# Designing a minibinder for a thioesterase domain-containing protein

The target was a thioesterase domain-containing protein.

Target sequence: MAAEAPQFNLIGYSYGSLLAAQTAWSYARNGHPVDHLVLIGSPIDGDFLSDLKRHRLIRKTSVIDLTQYGDPIHAGMTQAELMEAAPQLGKQFVAGKGEGHFYYAHVVKDSPKRWAALAKQVVAEGLQ

Starting binder sequence: MREELREVKVKLRSLMPSRGLNLTQEDYDQLDEMIRVVIEAREKGYDVEAEREGGHLVFRIYKP

Co-folded model of the target and the binder:
């Protein structure tokens, strides 16, 4: 059979990105390839991110930071940086206005347009 | 002066990934409660304030 092998992709947003990263790590360490790991608005620490990117069975890792929207969270941050960012993160969450970290998570008037743009970006990242 | 109706806490350490980090059912339940309580408070028009207290993110709900 010359059919293309199925892909195994993991995508996570915010806290879910930590779950996705840990799942990818577990799979790769047990000999199961992960074709594409996508981390969106992730507070993942730099050492773990580096390990994921270096693992031969995690074939591609894409990081989509939301700092352009005012997100105080970025991939590679330290625990101290996260602690310092937490009040702003909390303010964005309680405001409910699709600001910063919650650009894609809060449901606002523009949400369908935002979700379509995110999906398009994720596909473009994985096809490359 | 404002009457505090409710307080919800989330451990900041639960938000940091590590190679050995495992979320407990307790961690998941805390996050679920925080989300539910804050959303309900916003829907009812209450004031919600977020602040860091040591290793926790604390949400306090007040009557407007």
């Amino acid at each position: 059979m010359a059919a293309e092998a199925p892909q195994f992709n993991l995508i996570g947003y915010s806290y879910g990105s930590l779950l996705a990263a840990q799942t990818a790590w577990s799979y790769a360490r047990n000999g199961h390839p992960v074709d594409h790991l996508v981390l969106i608005g992730s507070p993942i620490d730099g050492d773990f991110l580096s390990d994921l990117k270096r693992h031969r069975l995690i074939r591609k890792t894409s990081v989509i930071d939301l700092t352009q929207y005012g997100d105080p969270i970025h991939a590679g941050m330290t625990q101290a940086e996260l602690m310092e960012a937490a009040p702003q993160l909390g303010k964005q969450f309680v405001a409910g206005k699709g600001e910063g970290h919650f650009y894609y998570a809060h449901v606002v008037k523009d949400s369908p347009k935002r979700w379509a743009a995110l999906a398009k970006q994720v596909v473009a990242e994985g096809l490359q | 002066m404002r009457e505090e109706l409710r307080e919800v806490k989330v451990k900041l350490r639960s938000l940091m990934p590590s190679r050995g980090l495992n979320l407990t059912q307790e961690d998941y339940d805390q996050l679920d409660e925080m989300i539910r309580v804050v959303i309900e408070a916003r829907e009812k028009g209450y004031d919600v304030e977020a602040e860091r207290e040591g290793g926790h993110l604390v949400f306090r709900i007040y009557k407007p």

All structures and binding outcomes described here were computed, and none was measured in an experiment.

## The binder's helix, strands and nearby loop

The first design carried Arg13Ser/Ile35Lys. Binder loop residue Arg13 had grazed target Gln79, and helix residue Ile35 had rested on target Phe93. Compared with the starting design, the pair produced equivalent predicted binding and was not kept. Ser13 made no lasting contact, while Lys35 still lay against Phe93, probably because lysine's hydrocarbon stem can cover an aromatic ring.

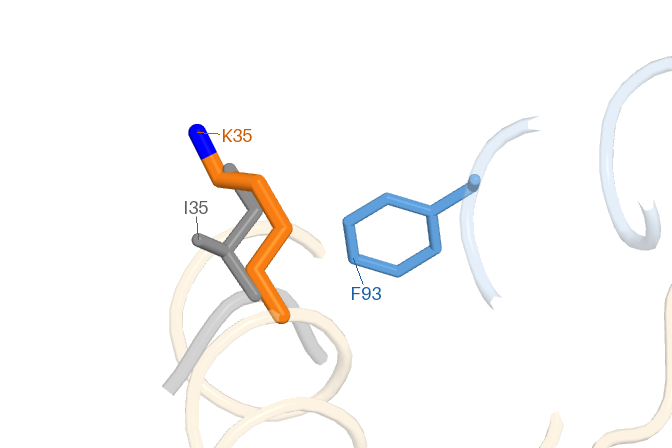
Ile35Lys beside target Phe93, with the old side chain gray, the new one orange and the target blue. Only one of the repeated predictions is pictured each time, with dashes for its possible hydrogen bonds; the text goes by what most predictions agree on, which may be fewer bonds.

Leu23Phe/Arg52Leu changed a loop leucine that touched target Tyr15 and a second-strand arginine that touched target Met83 and Pro87, hydrogen-bonding to the Met83 backbone. Bearing these edits, the binder was predicted to bind less strongly. It could not be placed reliably on the target, and either edit might have been responsible.

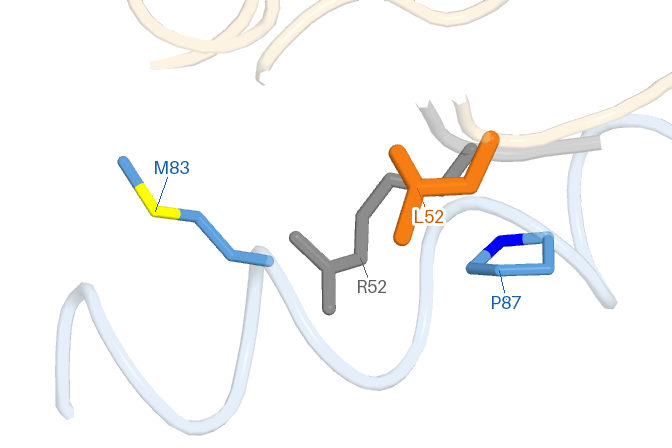
Arg52Leu near target Met83 and Pro87.

Met34Leu/Leu57Val altered a helix contact with target Phe93 and a third-strand contact with target Ala86. Modelled binding came out weaker than for the best design so far, still the starting one. Shorter side chains may have fallen short of their partners, but the complex was too uncertain to tell.

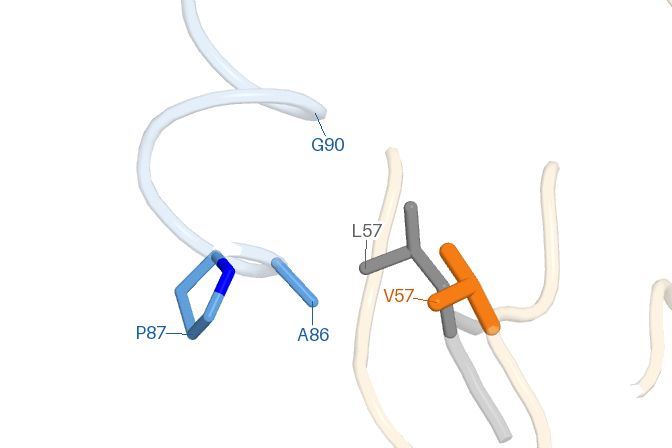
Leu57Val with target Ala86, Pro87 and Gly90.

Arg52Phe alone replaced the arginine lying against target Met83 and Pro87. It produced looser predicted binding, with no dependable arrangement of the partners. This single edit suggested that a hydrophobic ring could not replace arginine's flexible reach or polar tip.

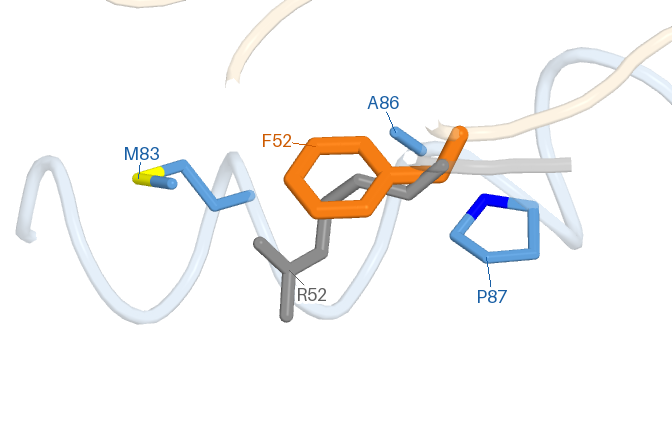
Arg52Phe beside target Met83, Ala86 and Pro87.

Val48Thr/Arg52Trp changed the same arginine and a second-strand valine touching target Val94. The binder was predicted to hold the target less strongly, and its placement was unclear. All three hydrophobic replacements of Arg52 had now fared poorly, although polar Thr48 might also have contributed.

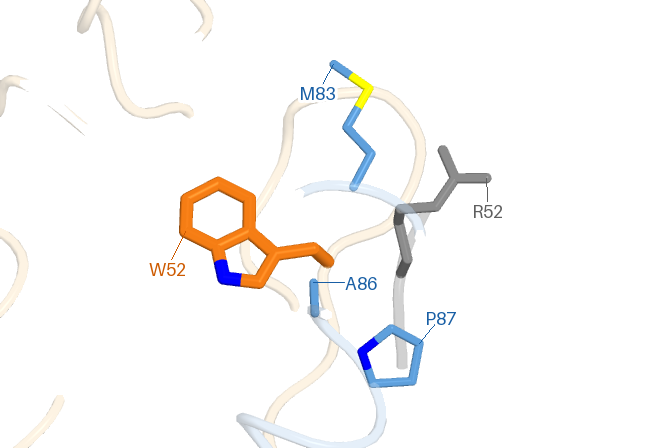
Arg52Trp, overlaid on the earlier design's pose, with target Met83, Ala86 and Pro87.

Leu31Ala/Leu57Ile trimmed a helix residue touching target Tyr15 and reshaped the one against target Ala86. Computed binding came out weaker. No trustworthy contacts emerged, so lost hydrophobic surface and altered branching both remained possible causes.

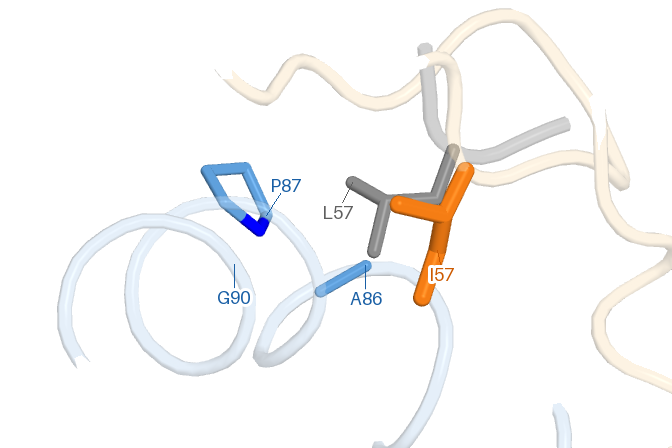
Leu57Ile with target Ala86, Pro87 and Gly90.

Ser14Gly removed a loop side chain that had only brushed target Tyr15. It produced equivalent predicted binding and was set aside. Gly14 had no persistent contact, while binder Ile39 reached target Phe93. The serine side chain apparently contributed little.

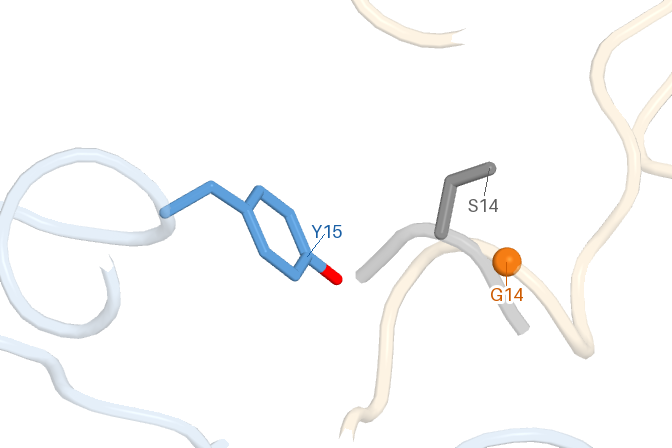
Ser14Gly near target Tyr15.

Ile35Trp/Leu57Val enlarged the helix residue on target Phe93 and shortened the strand residue on target Ala86. The binder was expected to bind less strongly, and no reliable complex emerged. Changes to Leu57 had repeatedly accompanied losses, though never alone. The starting design remained the best so far.

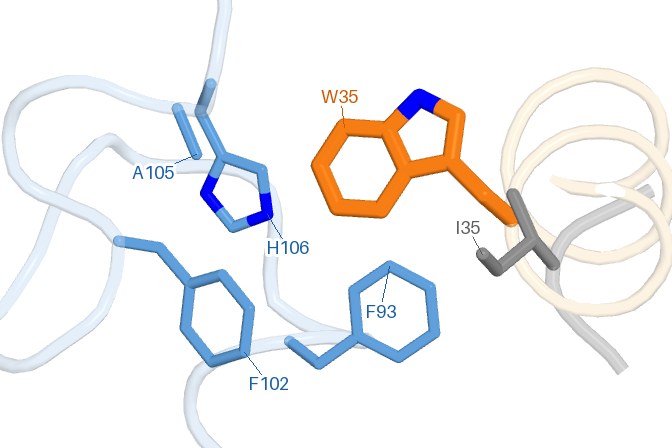
Ile35Trp with target Phe93, Phe102, Ala105 and His106.

## The hydrophobic surface from target Leu82 to Val94

Met16Phe changed a binder loop residue that lay against target Thr78, Gln79 and Leu82. Predicted binding came out far stronger, and the edit was carried forward. Phe16 nestled among target Pro43, Leu82, Met83, Ala86 and Leu89, and its backbone hydrogen-bonded to Gln79. Elsewhere, binder Ile39 gained target Phe93, binder Leu12 left Ala86, and binder Arg52 lost its hydrogen bond to Met83. The rigid ring probably filled this hydrophobic pocket well enough to outweigh those losses.

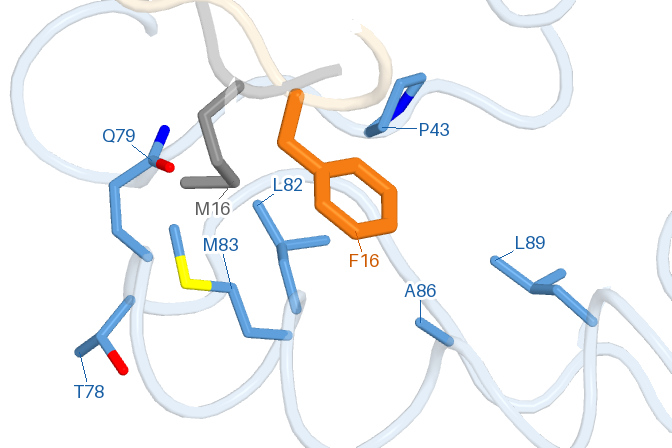
Met16Phe among target Pro43, Gln79, Leu82, Met83, Ala86 and Leu89.

Val48Ile/Ala50Val enlarged two second-strand residues, which touched target Val94 and Gly90 respectively. Compared with the best design so far, the pair produced tighter predicted binding, and both edits were kept. Ile48 stayed on Val94, Val50 covered target Gly90, Lys91 and Val94, and binder Leu57 gained target Pro87. Binder Leu23 and Arg52 eased off target Tyr15 and Met83, and binder Arg42 lost a hydrogen bond to the Val94 backbone. Glycine leaves room on a helix surface, so modest added bulk plausibly improved the fit, but neither edit was isolated.

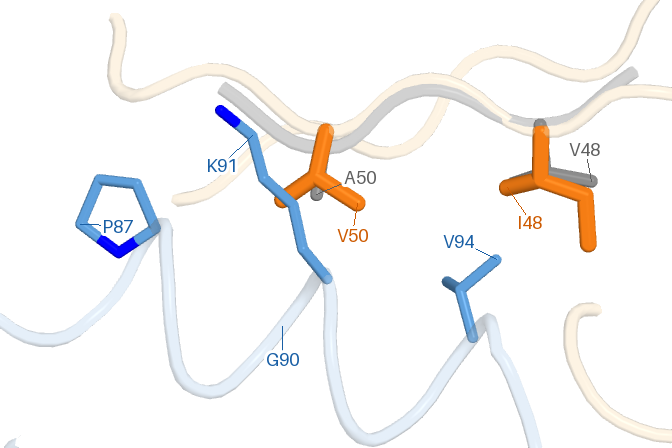
Val48Ile/Ala50Val facing target Pro87, Gly90, Lys91 and Val94.

Phe16Trp/Val38Trp enlarged the pocket residue and a helix valine resting on target Phe93 and Val94. The binder was predicted to bind far less strongly. Trp16 lacked the contact with target Ala86 and the bond to target Gln79. Trp38 kept its partners and hydrogen-bonded to their backbones, but binder Ile35 lost Phe93, and binder Arg42 lost its hold on Phe93 and target Gly96. The bulky rings may have displaced useful contacts.

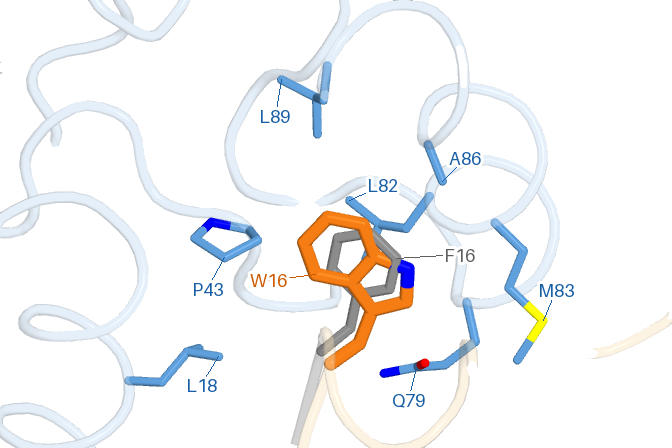
Phe16Trp among target Pro43, Leu82, Met83, Ala86 and Leu89.

Leu15Phe/Leu57Trp changed a loop residue skimming target Tyr15, Leu18 and Ala86, and the strand residue on target Ala86 and Pro87. Modelled binding came out far weaker, without a credible placement. Crowding against the target helix was one possible cause.

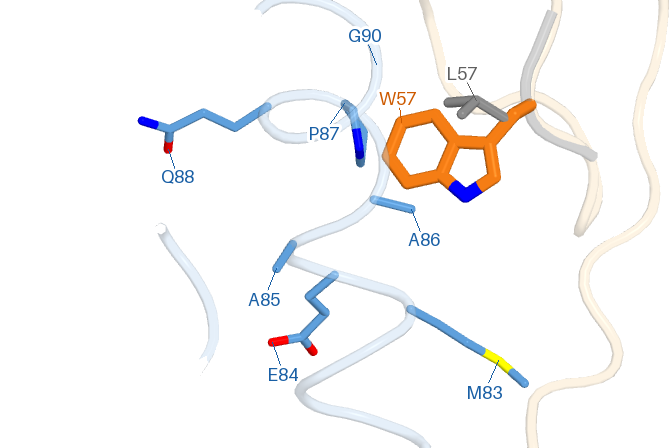
Leu57Trp, overlaid on the earlier design's pose, near target Met83, Ala86, Pro87 and Gly90.

## The binder's long loop and the contacts around target Phe93

Arg19Trp/Phe59Thr replaced a loop arginine that touched target Trp25 and Phe48 and formed a salt bridge with target Asp51, along with a third-strand ring on target Gly90 and Val94. The pair produced looser predicted binding. Trp19 retained the aromatic neighbours but lost the salt bridge, Thr59 made no lasting contact, and binder Val50 left target Lys91. Lost charge pairing, lost packing or both could explain this.

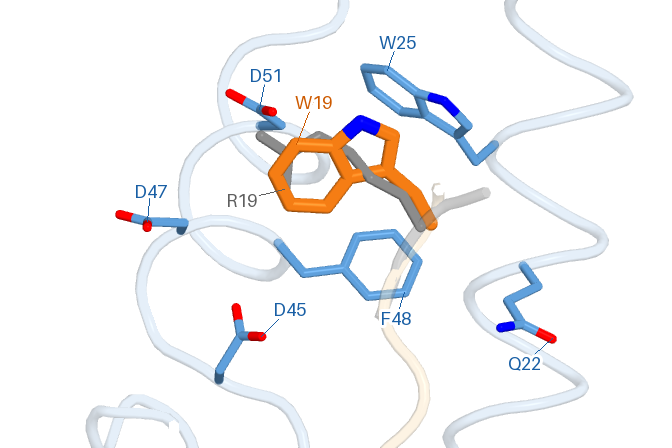
Arg19Trp with target Trp25, Phe48 and Asp51.

Leu21Arg/Phe59Arg put charges at a loop position grazing target Gln22 and the strand position covering target Gly90 and Val94. The binder was expected to bind far less strongly, and its position was unresolved. As with threonine, removing the Phe59 ring from a nonpolar surface may have been costly.

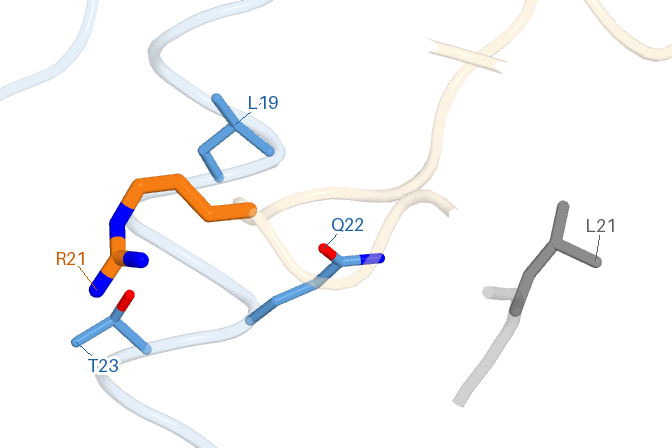
Leu21Arg, overlaid on the earlier design's pose, near target Leu19, Gln22 and Thr23.

Phe16Trp/Arg42Leu changed the pocket residue and a helix arginine that hydrogen-bonded to the backbone of target Phe93 and touched target Gly96. Computed binding came out far weaker. Trp16 left target Met83, Ala86 and Leu89 for the more polar Asp45, Thr78 and Gln79. Leu42 touched target Val94, which binder Val38 no longer did. Tryptophan again seemed to fit the pocket poorly, and leucine's side chain could not supply arginine's hydrogen bond.

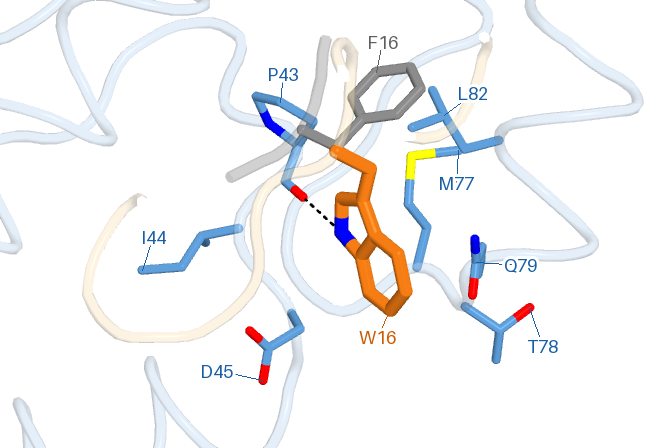
Phe16Trp with target Pro43, Asp45, Thr78, Gln79 and Leu82.

Leu23Gly/Arg42Tyr changed that same arginine and a loop leucine now only brushing target Tyr15. The pair produced far looser predicted binding. Tyr42 kept target Gly96 without the bond to Phe93, Gly23 had no stable partner, and binder Pro17 lost target Leu18. The missing bond or a more flexible loop might have been responsible.

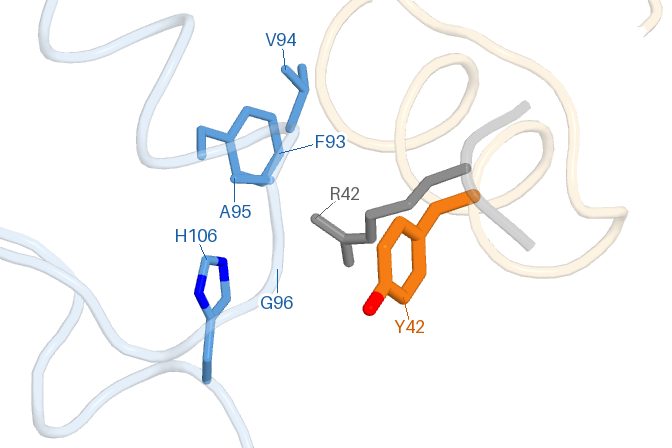
Arg42Tyr near target Phe93, Val94 and Gly96.

Val38Ile/Val50Asp altered the helix valine on target Phe93 and Val94 and the strand valine on target Gly90, Lys91 and Val94. The binder's predicted binding strength was about unchanged, and neither edit was kept. Ile38 retained its partners, though binder Met34 lost Phe93. Asp50 touched target Pro87 and Gly90 and hydrogen-bonded to the Lys91 backbone, perhaps offsetting the lost packing on Val94.

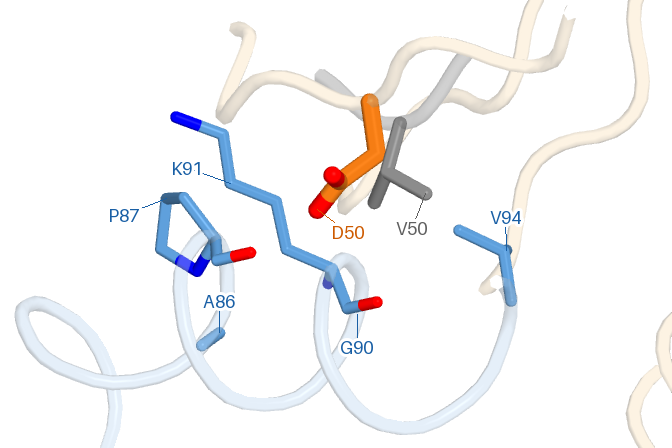
Val50Asp facing target Pro87, Gly90, Lys91 and Val94.

Met1Gly/Leu21Pro changed the binder's first residue, which had no lasting target contact, and the loop leucine grazing target Gln22. Predicted binding came out stronger than for the best design so far, and both edits were kept. Neither new residue held a target contact, but binder Arg19 now touched target Asp47 and hydrogen-bonded to its backbone. Proline restricts backbone motion and may have steadied the loop, although its effect was not separated from that of Gly1.

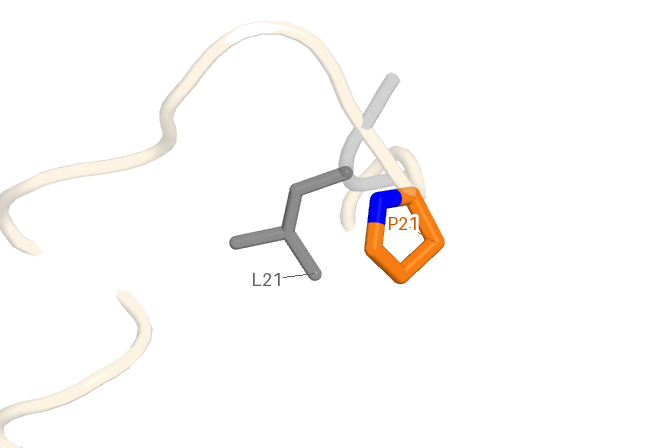
Leu21Pro, with no target residue near enough to draw.

Leu23Ile reshaped the loop residue skimming target Tyr15. It produced equivalent predicted binding and was not adopted. Ile23 still only brushed Tyr15, while binder Leu31 gained contact with that ring. Branching probably mattered little at so marginal a contact.

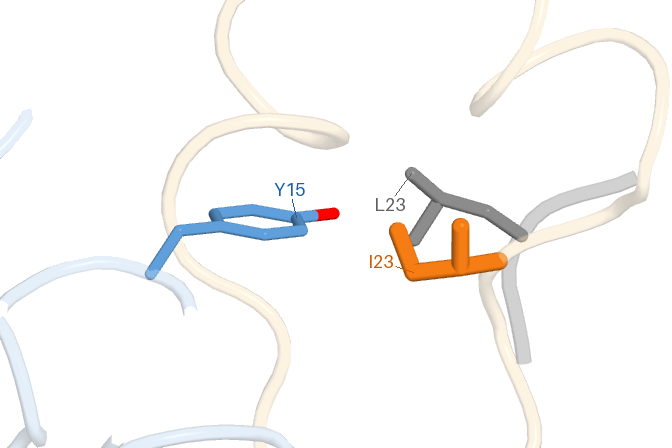
Leu23Ile beside target Tyr15.

## The interface as a whole

The best design overall carried Met1Gly/Met16Phe/Leu21Pro/Val48Ile/Ala50Val. It was predicted to bind far more strongly than the start, with a confidently modelled interface.

Final binder sequence: GREELREVKVKLRSLFPSRGPNLTQEDYDQLDEMIRVVIEAREKGYDIEVEREGGHLVFRIYKP

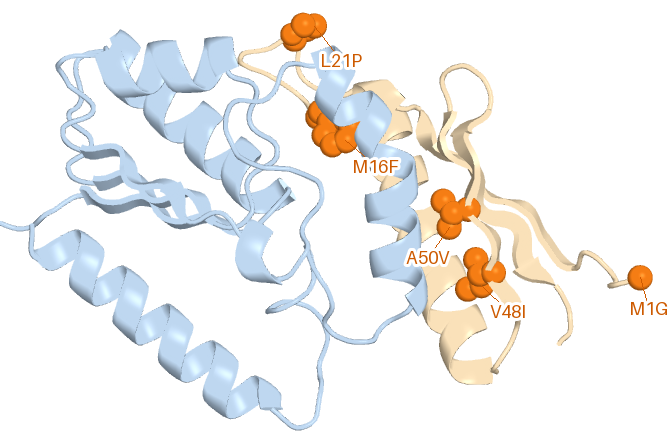
The final complex, with the target pale blue, the binder pale orange and side chains differing from the start as orange spheres.

The predictions most clearly favored phenylalanine at binder position 16, in the pocket of target Pro43, Leu82, Met83, Ala86 and Leu89. Along target Ala86 to Val94, they favored medium-sized hydrophobic side chains at binder positions 34, 35, 38, 48, 50 and 57, plus the ring of Phe59, although designs with Lys35 or Asp50 held level.

They also favored keeping three binder arginines: Arg19 for the salt bridge to target Asp51, Arg42 beside target Gly96, and Arg52 on the second strand. Proline suited binder position 21, at least alongside Gly1.

The predictions argued against hydrophobic replacements for those arginines, tryptophan at positions 16 or 38, changes to Leu57, and polar replacements for Phe59. Of these warnings, only Arg52Phe rested on a single edit, and the others were inferred from pairs.